A nanobody against a Tilletia Xaa-Pro dipeptidyl-peptidase-like protein

The starting design was a 121-residue nanobody, modelled against a largely hydrophobic surface of a Xaa-Pro dipeptidyl-peptidase-like domain-containing protein from Tilletia. Binding was never measured, and every structure and outcome described here is a computed prediction. Residues are numbered sequentially along each chain, not by an antibody scheme.

Target sequence: MEESVFVPVSDSVQLEARIYNPSTSLAGSPAPRGLAIVAHPYGSLGGCFDDHVVCALAEALLVKRQFQVVTFNSRGVGQSTGRASWTGASESEDYQHVLEWSMRNFEAQHASVRGASIVLCGYSAGSLYCSTSKAKVSGSPRTWSTRPPLYVLVSYPQGVLWALSFFQSARYNKALNNLLVEGQADVLLVYGTKDDFTSQKTYESWTGPLQSSQLSVEAVKDADHFWRTRASLKKLVDCVEGWVGRHIQE

Starting nanobody: EVQLVESGGGLVQPGRSLTLSCAASGFTNDIILTTWYRQAPGKQRELVAFIVIGITRYADSVKGRFTISRDNAKNSIYLQMNSLRPEDTALYYCAAADNDYPDPTEEELYWGQGTQVTVSS

The predicted pose of the binder on its target:
């Protein structure tokens, strides 16, 4: 079931969002197993919550993992208000606000749920903003899993981060390093070996020093930054939903 | 040996159009970032537009009026400026960086010398 809402992120900015609820289970318990937030890439590349990667990831988490999934349009995209920033600072704050709003909404809609997982997901530019956000338990600590939140960073644009963030790469590098501090998060970084924004060599050189038991790095052979083929998109989706499934099972 | 040379500036009336060109030479690697900046008298230099591998971004003040583009075959960067206003009056600079610097600062870009645009009736 899809629900359309507007999420206020400041006094003057609201973001167009969609909430996808999982189908009723055969046992008559419609309880979602978790909450996922999925951010789209830059609007100037056609990025919005209808992006084919965003939709495919949302569908997999909704259908195969029975998550409530929230997708949203960044400021200045679709019916969202506000204006894009050069550095992504505003978009990063927006992701945090959407996350906080979505957790409160989940708690209100699913008061009987216990131990729900949280997945913060972003594709390309969305992965930058996602990486700066932290899940904070506010009113219903039993609702959420005691395990670290899960981060899914798809096509993280490391090779051009300095340019895309307008010379603010240190901010995003620090945010990712903070996630890899013991006990803070489990992180999946997924990229295509033919990515034009960040070469395979660059991904390997960058992730080598990041080694952490909390970091999983998955290279998908012959995929590009845009996941244009059905085969590459299927590999991405299977990788992400499979990784999420392993991390929510005991 | 890397050089960026702007051209196409001049005096124009409000509402008219102008195309700025930036010829790039001496790069041994692929150009990753191409930009246009402007600096009005007595003000700080501001970013007008950039391209990073197909991603274009614009300052709010020029969005819908200006278009940045690049011709890789000619190593040339363009700024099409439509519906010009007096407040667009500035010295316009192109700047670029290639793959040689994995995390450059703004000062580490290669900069042109600028071309003057004056919009006045």
């Amino acid at each position: 079931m899809e629900e359309s809402v507007f999420v206020p992120v400041s006094d003057s900015v609201q973001l167009e969002a969609r909430i996808y609820n999982p189908s009723t289970s055969l046992a008559g318990s419609p309880a979602p197993r978790g909450l996922a937030i999925v951010a789209h890439p830059y609007g100037s590349l056609g990025g919005c919550f209808d992006d084919h990667v965003v939709c495919a990831l949302a569908e997999a988490l909704l259908v195969k993992r029975q998550f409530q999934v929230v997708t949203f349009n960044s400021r200045g995209v679709g019916q969202s208000t506000g204006r894009a920033s050069w550095t992504g600072a505003s978009e990063s704050e927006d992701y945090q606000h959407v996350l906080e709003w979505s957790m409160r909404n989940f708690e209100a809609q699913h008061a009987s749920v216990r131990g729900a997982s949280i997945v913060l997901c972003g594709y390309s530019a969305g992965s930058l903003y996602c990486s700066t956000s932290k899940a904070k338990v506010s009113g219903s600590p039993r609702t959420w899993s005691t395990r670290p939140p899960l981060y899914v960073l798809v096509s993280y644009p490391q090779g051009v981060l300095w340019a895309l963030s307008f010379f603010q790469s240190a901010r995003y590098n620090k945010a990712l390093n903070n996630l890899l501090v013991e006990g803070q998060a489990d992180v999946l970084l997924v990229y295509g070996t033919k990515d034009d924004f960040t070469s395979q060599k660059t991904y390997e050189s960058w992730t080598g020093p990041l080694q952490s038991s909390q970091l999983s790095v998955e290279a998908v052979k012959d995929a590009d930054h845009f996941w244009r083929t059905r085969a590459s998109l299927k590999k991405l989706v299977d990788c992400v939903e499979g990784w999420v499934g392993r991390h929510i099972q005991e | 040996e890397v050089q960026l040379v702007e051209s196409g500036g001049g005096l124009v009336q409000p509402g008219r159009s102008l195309t700025l060109s930036c010829a790039a030479s001496g790069f041994t690697n692929d150009i990753i970032l191409t930009t246009w900046y402007r600096q009005a008298p007595g003000k700080q230099r501001e970013l007008v537009a950039f391209i990073v591998i197909g991603i274009t971004r614009y300052a709010d003040s020029v969005k819908g009026r200006f278009t940045i583009s690049r011709d890789n075959a000619k190593n040339s960067i363009y700024l099409q400026m439509n519906s010009l206003r007096p407040e667009d009056t500035a010295l316009y600079y192109c700047a670029a960086a290639d793959n040689d610097y994995p995390d450059p600062t703004e000062e580490e870009l290669y900069w042109g010398q600028g071309t003057q645009v004056t919009v006045s009736s």

All three binding loops took part. Ile32 and Leu33 of CDR1, with Ala97 and Pro104 of CDR3, gathered around the target's Trp162. Further along CDR3, Asp103 hydrogen-bonded to target Ser169, while Glu106 and Leu109 lay against target Phe167. CDR2 spread over the target's Tyr42, Trp86, Leu164 and Phe197. The framework also contributed, covering target Phe166 and forming a salt bridge from Asp60 to target Arg83. Each step was compared with the parent sequence, meaning the best design up to that point.

The first step changed leucine 33 to isoleucine, and predicted affinity was lower. Isoleucine kept the contacts with target Trp162 and Ala163 and added Val160, but binder Ile32 lost Trp162 and binder Val52 lost Ala163 and Leu164. Moving the side-chain branch closer to the backbone may have disturbed neighbouring packing, a cost that new contacts in CDR3 did not repay.

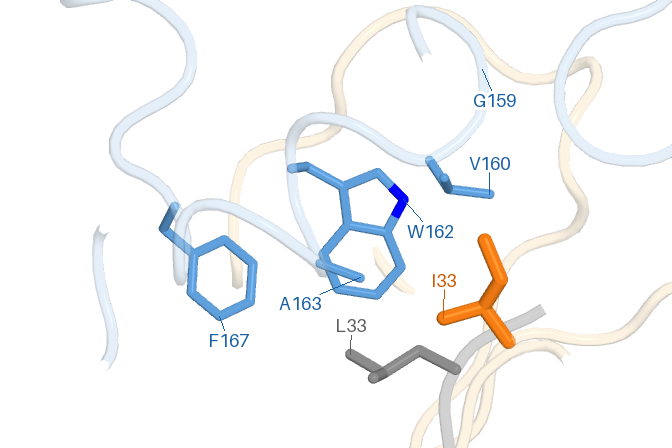
Leucine 33 to isoleucine beside target Val160, Trp162 and Ala163, with the old side chain in gray, the new one in orange and target residues in blue. Each close-up shows one of several predicted models, with close polar atoms joined by dashes; a bond that most other predictions lack is treated as absent in the text.

Changing tyrosine 58 to asparagine was predicted to be neutral. Either residue only grazed target Trp86, so the aromatic ring seemed to contribute little at this CDR2 position. The parent sequence was retained.

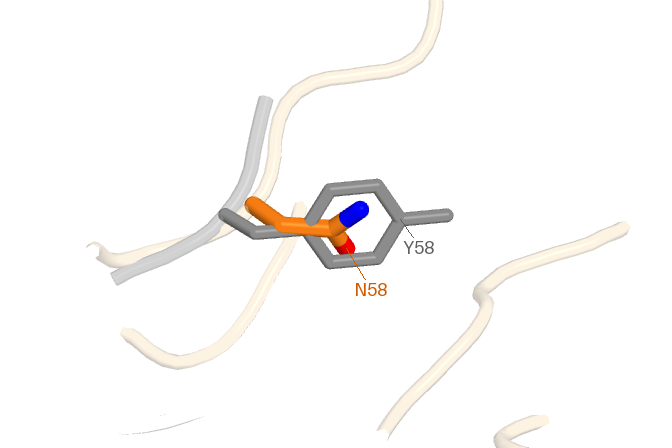
Tyrosine 58 to asparagine, with the old binder laid onto the new pose and no target residue near enough to be drawn.

The next step combined tyrosine 58 to arginine with aspartate 103 to asparagine, and the variant was predicted to bind worse. Arg58 remained peripheral, while Asn103 lost the hydrogen bond that aspartate had made to target Ser169. An amide is generally a weaker acceptor than a carboxylate, which offers a plausible explanation, although neither substitution was examined alone.

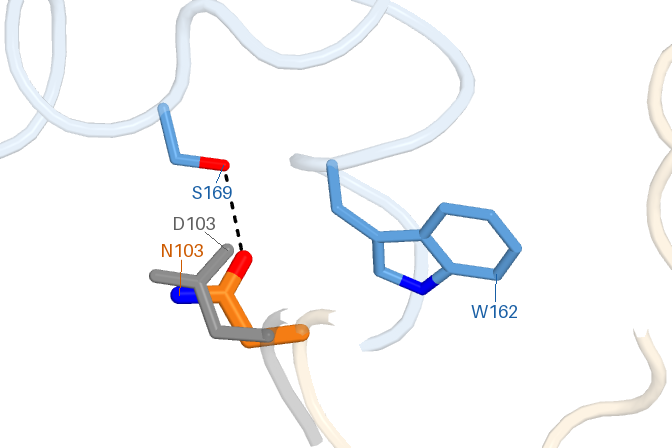
Aspartate 103 to asparagine, shown with target Trp162 and Ser169.

Isoleucine 32 to leucine, in CDR1, was predicted to boost binding. Where isoleucine had touched only target Trp162, leucine also reached Val160 and Ala163. Binder Leu33 gave up Ala163, while Ala59 gained target Trp86 and Glu106 gained target Phe166. Because the two side chains are isomers, the advantage probably came from shape, with the more distant branch of leucine fitting the nonpolar patch more fully. Leu32 entered the parent sequence.

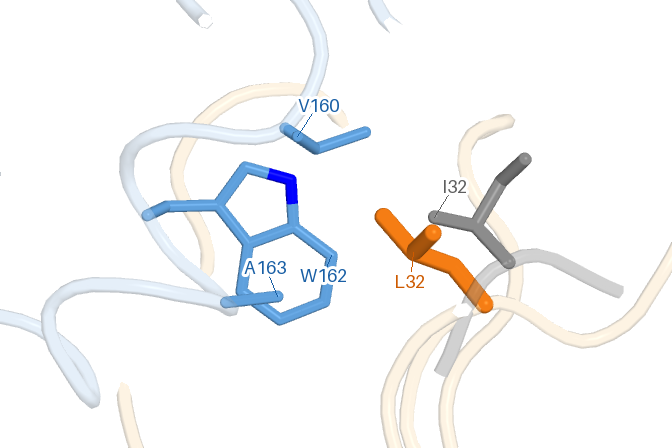
Isoleucine 32 to leucine beside target Val160, Trp162 and Ala163.

With glutamate 106 to glutamine and leucine 109 to serine made together, predicted affinity was far lower. In the parent sequence both CDR3 residues had rested on target Phe167, and Glu106 on Phe166 as well. The variant could not be placed reliably on the target, so its contacts were unknown. A small polar serine would be expected to cover an aromatic ring poorly, but the loss of charge at 106 could also have mattered.

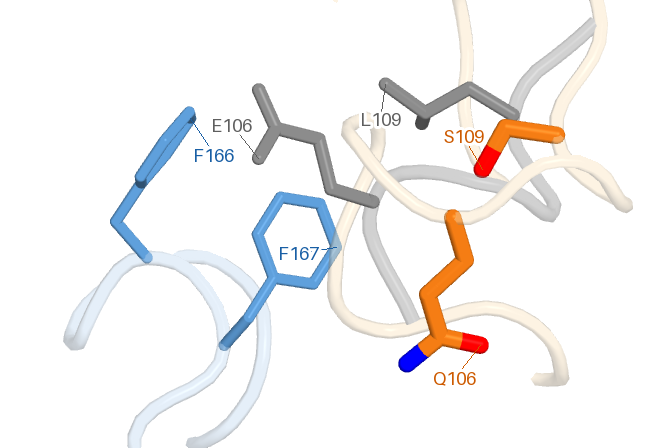
Glutamate 106 to glutamine and leucine 109 to serine, with the variant laid onto the earlier design's pose near target Phe166 and Phe167.

The single substitution of glutamate 106 to leucine was predicted to be strongly deleterious. Although leucine might seem a natural partner for phenylalanines, it held only target Phe167 and lost Phe166. The other loops loosened too, with binder Leu32 leaving target Ala163, Leu33 leaving Phe167 and Ile53 leaving Val160. Glutamate can lay its methylene groups against a ring while keeping its charged end in water, and that arrangement may have helped to seat CDR3.

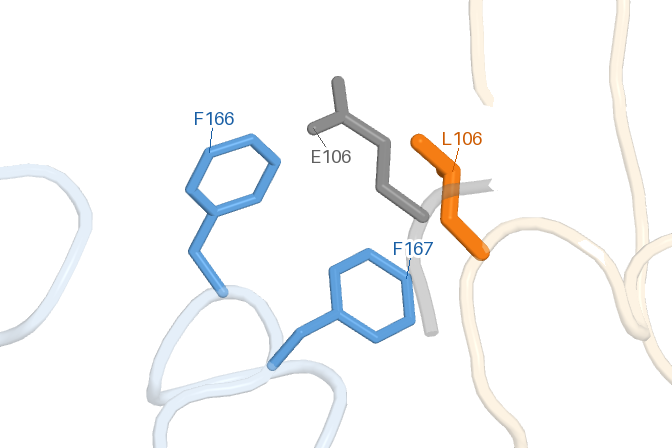
Glutamate 106 to leucine next to target Phe166 and Phe167.

In CDR2, valine 52 to leucine was predicted to diminish binding. The longer side chain kept target Ala163 and Leu164 and extended to Val160, and some contacts appeared elsewhere. However, binder Leu32 lost Ala163, Leu33 lost Phe167 and Phe50 lost Phe166. The added bulk seemed to gain its contact at the expense of residues that were already well placed.

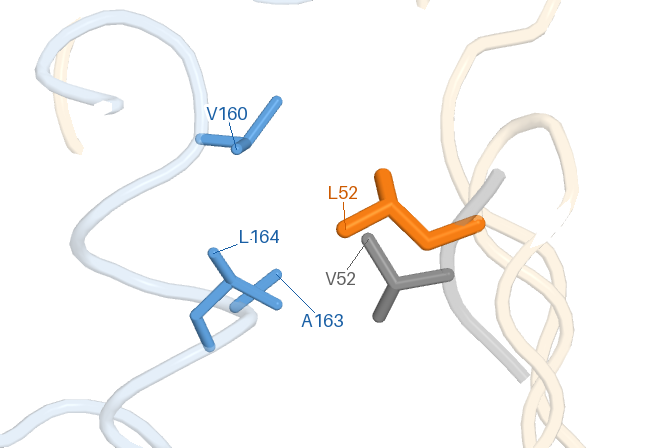
Valine 52 to leucine among target Val160, Ala163 and Leu164.

A change of glutamate 106 to phenylalanine gave a variant predicted to bind much worse. The new ring found no stable contact with target Phe166, Phe167 or any other residue, and binder Leu32, Leu33 and Ile53 lost the same contacts as they had with Leu106. Both an aliphatic and an aromatic replacement had thus fared badly, suggesting that this position needed something other than hydrophobicity. Glu106 stayed.

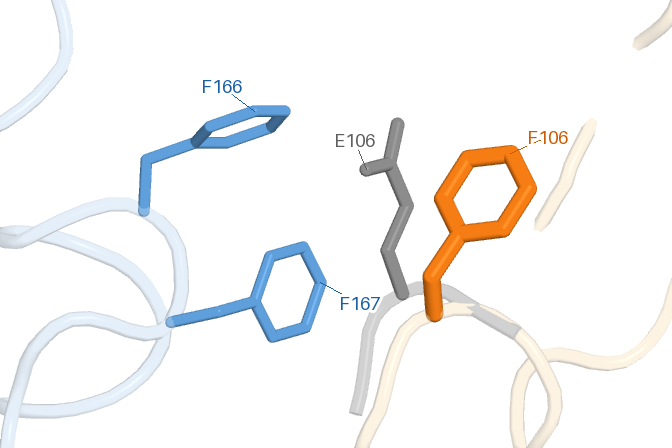
Glutamate 106 to phenylalanine, shown with target Phe166 and Phe167.

Isoleucine 53 to lysine was predicted to be strongly beneficial. Isoleucine had lain against target Val160 and Phe197. Lysine gave up Val160, kept Phe197 and formed a hydrogen bond to the backbone of target Asp196, while nearby binder Ile55 gained contact with Phe197. Lysine probably suited this loop because its hydrocarbon stem could follow the ring while its amino group reached a backbone carbonyl. Lys53 was carried forward with Leu32.

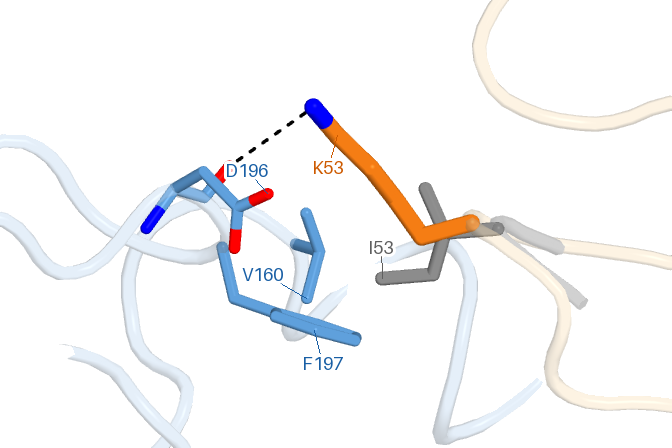
Isoleucine 53 to lysine beside target Val160, Asp196 and Phe197.

Tyrosine 58 to methionine left predicted affinity essentially unchanged. Methionine, like the other residues tried there, merely brushed target Trp86, and no other contacts changed. The parent sequence kept its tyrosine.

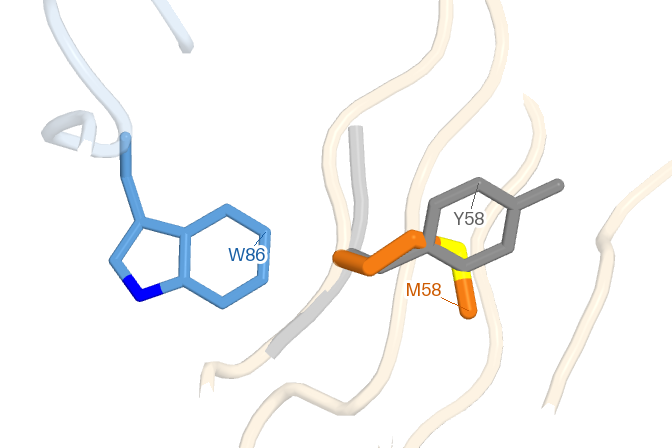
Tyrosine 58 to methionine near target Trp86.

When the step was glycine 54 to phenylalanine, the nanobody was predicted to bind worse. Glycine had made only glancing contact with target Leu45. The new ring met target Phe197, but binder Arg57 lost Ala84 and binder Glu106 lost Phe166. Glycine allows backbone conformations that other residues resist, so replacing it may have strained CDR2 or shifted the seating of the nanobody.

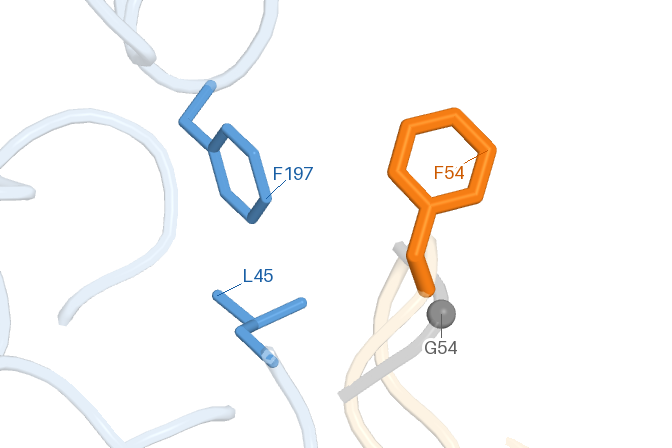
Glycine 54 to phenylalanine, shown with target Leu45 and Phe197.

Asparagine 99 to arginine, in CDR3, was predicted to diminish binding sharply. Asn99 had hydrogen-bonded to target Trp162, which arginine scarcely contacted. Binder Leu32 also lost Val160 and Ala163, and Leu33 lost Phe166, and new hydrogen bonds from CDR2 did not compensate. The closely packed surroundings of Trp162 appeared to accommodate a short polar side chain much more easily than a long charged one.

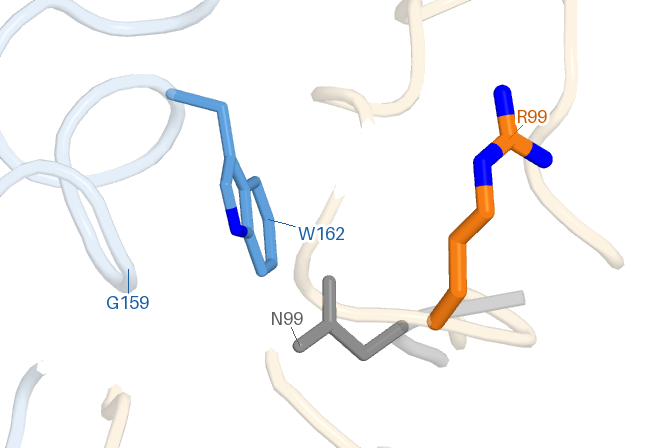
Asparagine 99 to arginine near target Gly159 and Trp162.

Predicted affinity was much lower after lysine 53 to methionine. Methionine lay against target Asp196 and Phe197 but could not donate the hydrogen bond that lysine had made. In CDR1, Leu32 also came away from target Val160, Trp162 and Ala163, although binder Phe50 and Arg57 gained contacts. The penalty may therefore have reflected a shift of the wider interface as well as the missing bond.

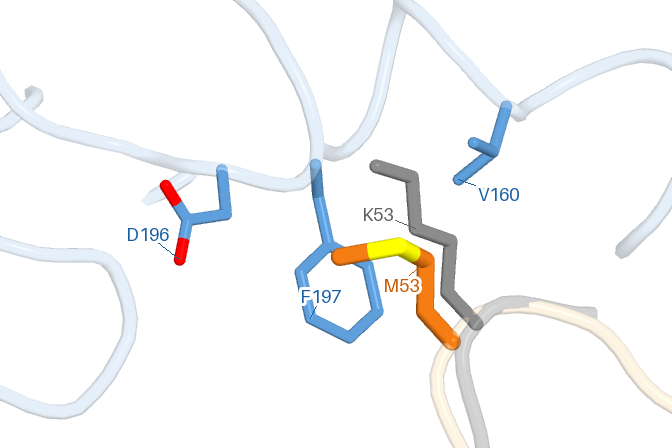
Lysine 53 to methionine beside target Val160, Asp196 and Phe197.

Lysine 53 to leucine, paired with tyrosine 101 to aspartate, was predicted to be neutral. Leu53 touched target Val160 and Phe197 without bonding to Asp196, and Asp101 skimmed target Trp162, where tyrosine had made no lasting contact. This time Leu32 kept its contacts. Either leucine packing or Asp101 might have offset the lost hydrogen bond, and the pair did not separate these possibilities, but the bond was evidently not indispensable. The parent sequence retained Lys53 and Tyr101.

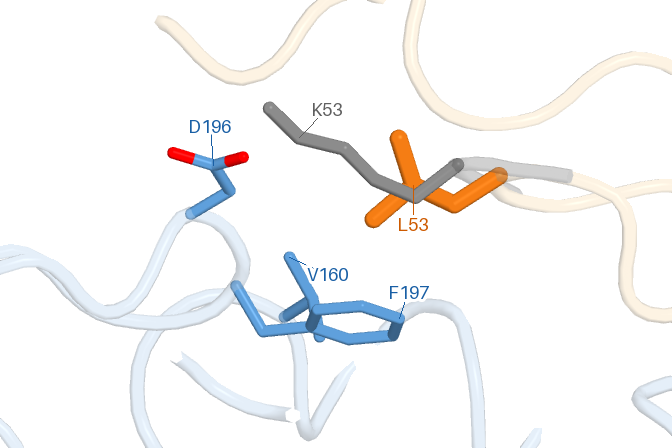
Lysine 53 to leucine, shown with target Val160, Asp196 and Phe197.

Together, threonine 34 to alanine and phenylalanine 50 to tryptophan were predicted to boost binding. Trp50 preserved the contacts with target Trp86 and Phe166, added Leu164 and hydrogen-bonded to the backbone of Trp86. An indole offers both a broader face than a phenyl ring and an NH donor, which could explain the gain. Position 34 had no persistent target contact in either form, but a smaller residue there might have helped indirectly, so the credit belonged to the pair. Both joined the parent sequence.

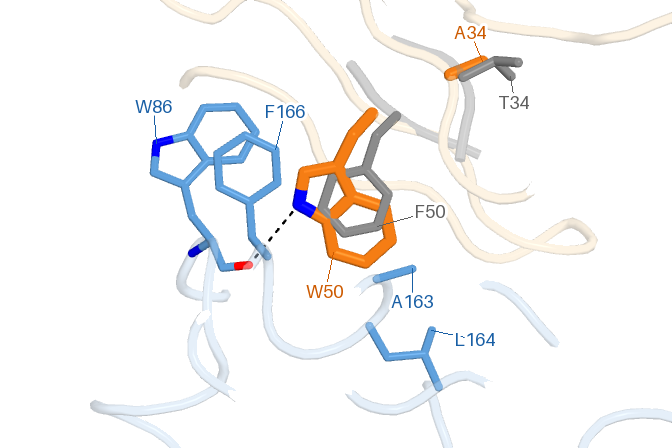
Phenylalanine 50 to tryptophan and threonine 34 to alanine, with target Trp86, Ala163, Leu164 and Phe166.

Leucine 33 to isoleucine, made in this new background, was predicted to be strongly deleterious. Leu33 by then spanned target Trp162, Phe166 and Phe167. Isoleucine kept Trp162 and picked up Ala163 but lost both phenylalanines, and the hydrogen bond from binder Trp50 to target Trp86 disappeared. The penalty was larger than in the starting design, perhaps because more of the interface had come to depend on this leucine.

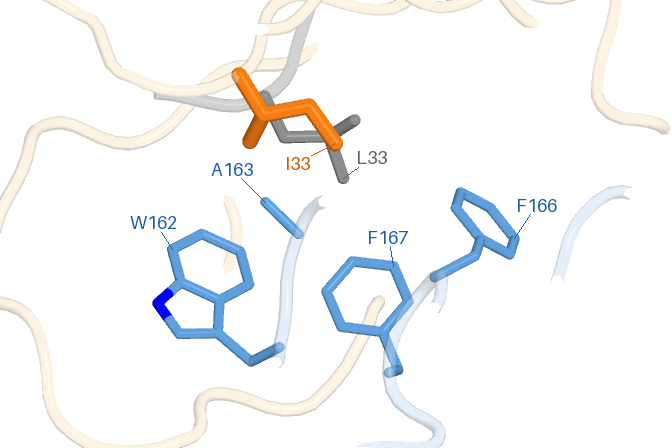
Leucine 33 to isoleucine among target Trp162, Ala163, Phe166 and Phe167.

A variant carrying isoleucine 55 to phenylalanine and arginine 57 to lysine was predicted to bind worse. Phe55 touched the same target residues as isoleucine had: Tyr42, Leu45, Leu164 and Phe197. Lys57 kept the bond to the backbone of target Ser85 and added one to Tyr42, but lost Ala84. Binder Trp50 gained contact with Tyr42 while losing its hydrogen bond to Trp86. That loss may have contributed, though such mixed changes did not clearly explain the outcome. Neither substitution was kept.

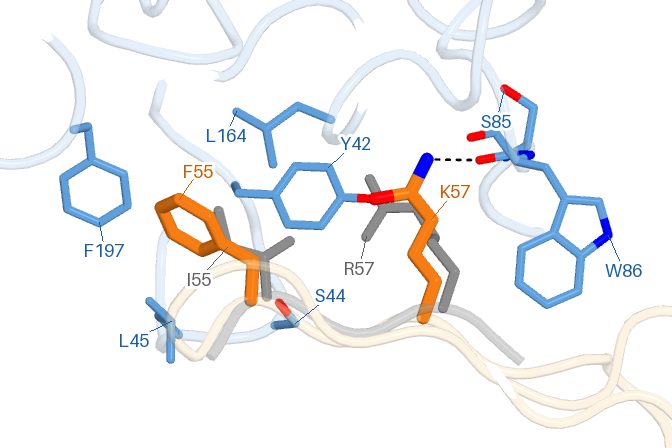
Isoleucine 55 to phenylalanine and arginine 57 to lysine, with target Tyr42, Leu45, Ser85, Trp86, Leu164 and Phe197.

The best design overall carried Leu32, Ala34, Trp50 and Lys53, and its predicted affinity was far higher than that of the starting nanobody. Its interface was modelled with confidence.

Final nanobody: EVQLVESGGGLVQPGRSLTLSCAASGFTNDILLATWYRQAPGKQRELVAWIVKGITRYADSVKGRFTISRDNAKNSIYLQMNSLRPEDTALYYCAAADNDYPDPTEEELYWGQGTQVTVSS

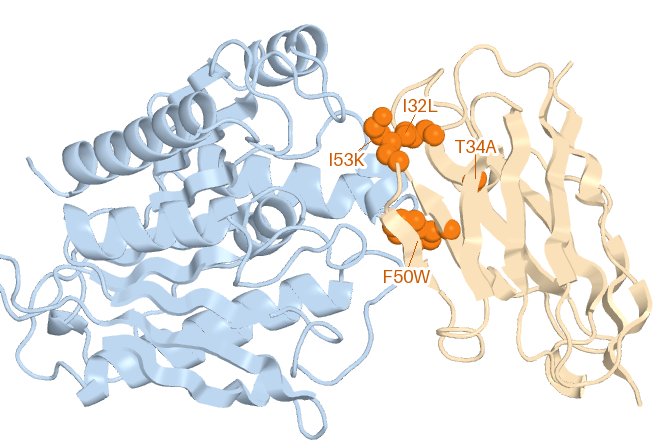
The whole final complex, with the target in pale blue, the binder in pale orange and the side chains that differ from the start as orange spheres.

Taken together, the predictions favored a binder that covered the target's nonpolar stretch from Val160 to Phe167 with closely fitted side chains. This meant leucine rather than isoleucine at both 32 and 33, and a compact valine at 52, with Leu109 resting on target Phe167. They also favored tryptophan at 50, accompanied by alanine at 34, to link that stretch to target Trp86, and the pairing of Ile55 and Arg57 around target Tyr42.

The favored polar residues were lysine at 53 for the target's Asp196 backbone and Phe197, asparagine at 99 for Gly159 and Trp162, glutamate at 106 beside Phe166 and Phe167, and probably aspartate at 103 for Ser169. The salt bridge from binder Asp60 to target Arg83 was present in the final design but was never varied, and binder position 58 tolerated asparagine or methionine. The predictions argued against hydrophobic replacements for Glu106, methionine at 53, and added bulk at 52, 54 or 99. On this surface, a new local contact was often outweighed when the packing of the CDR1 leucines was disturbed.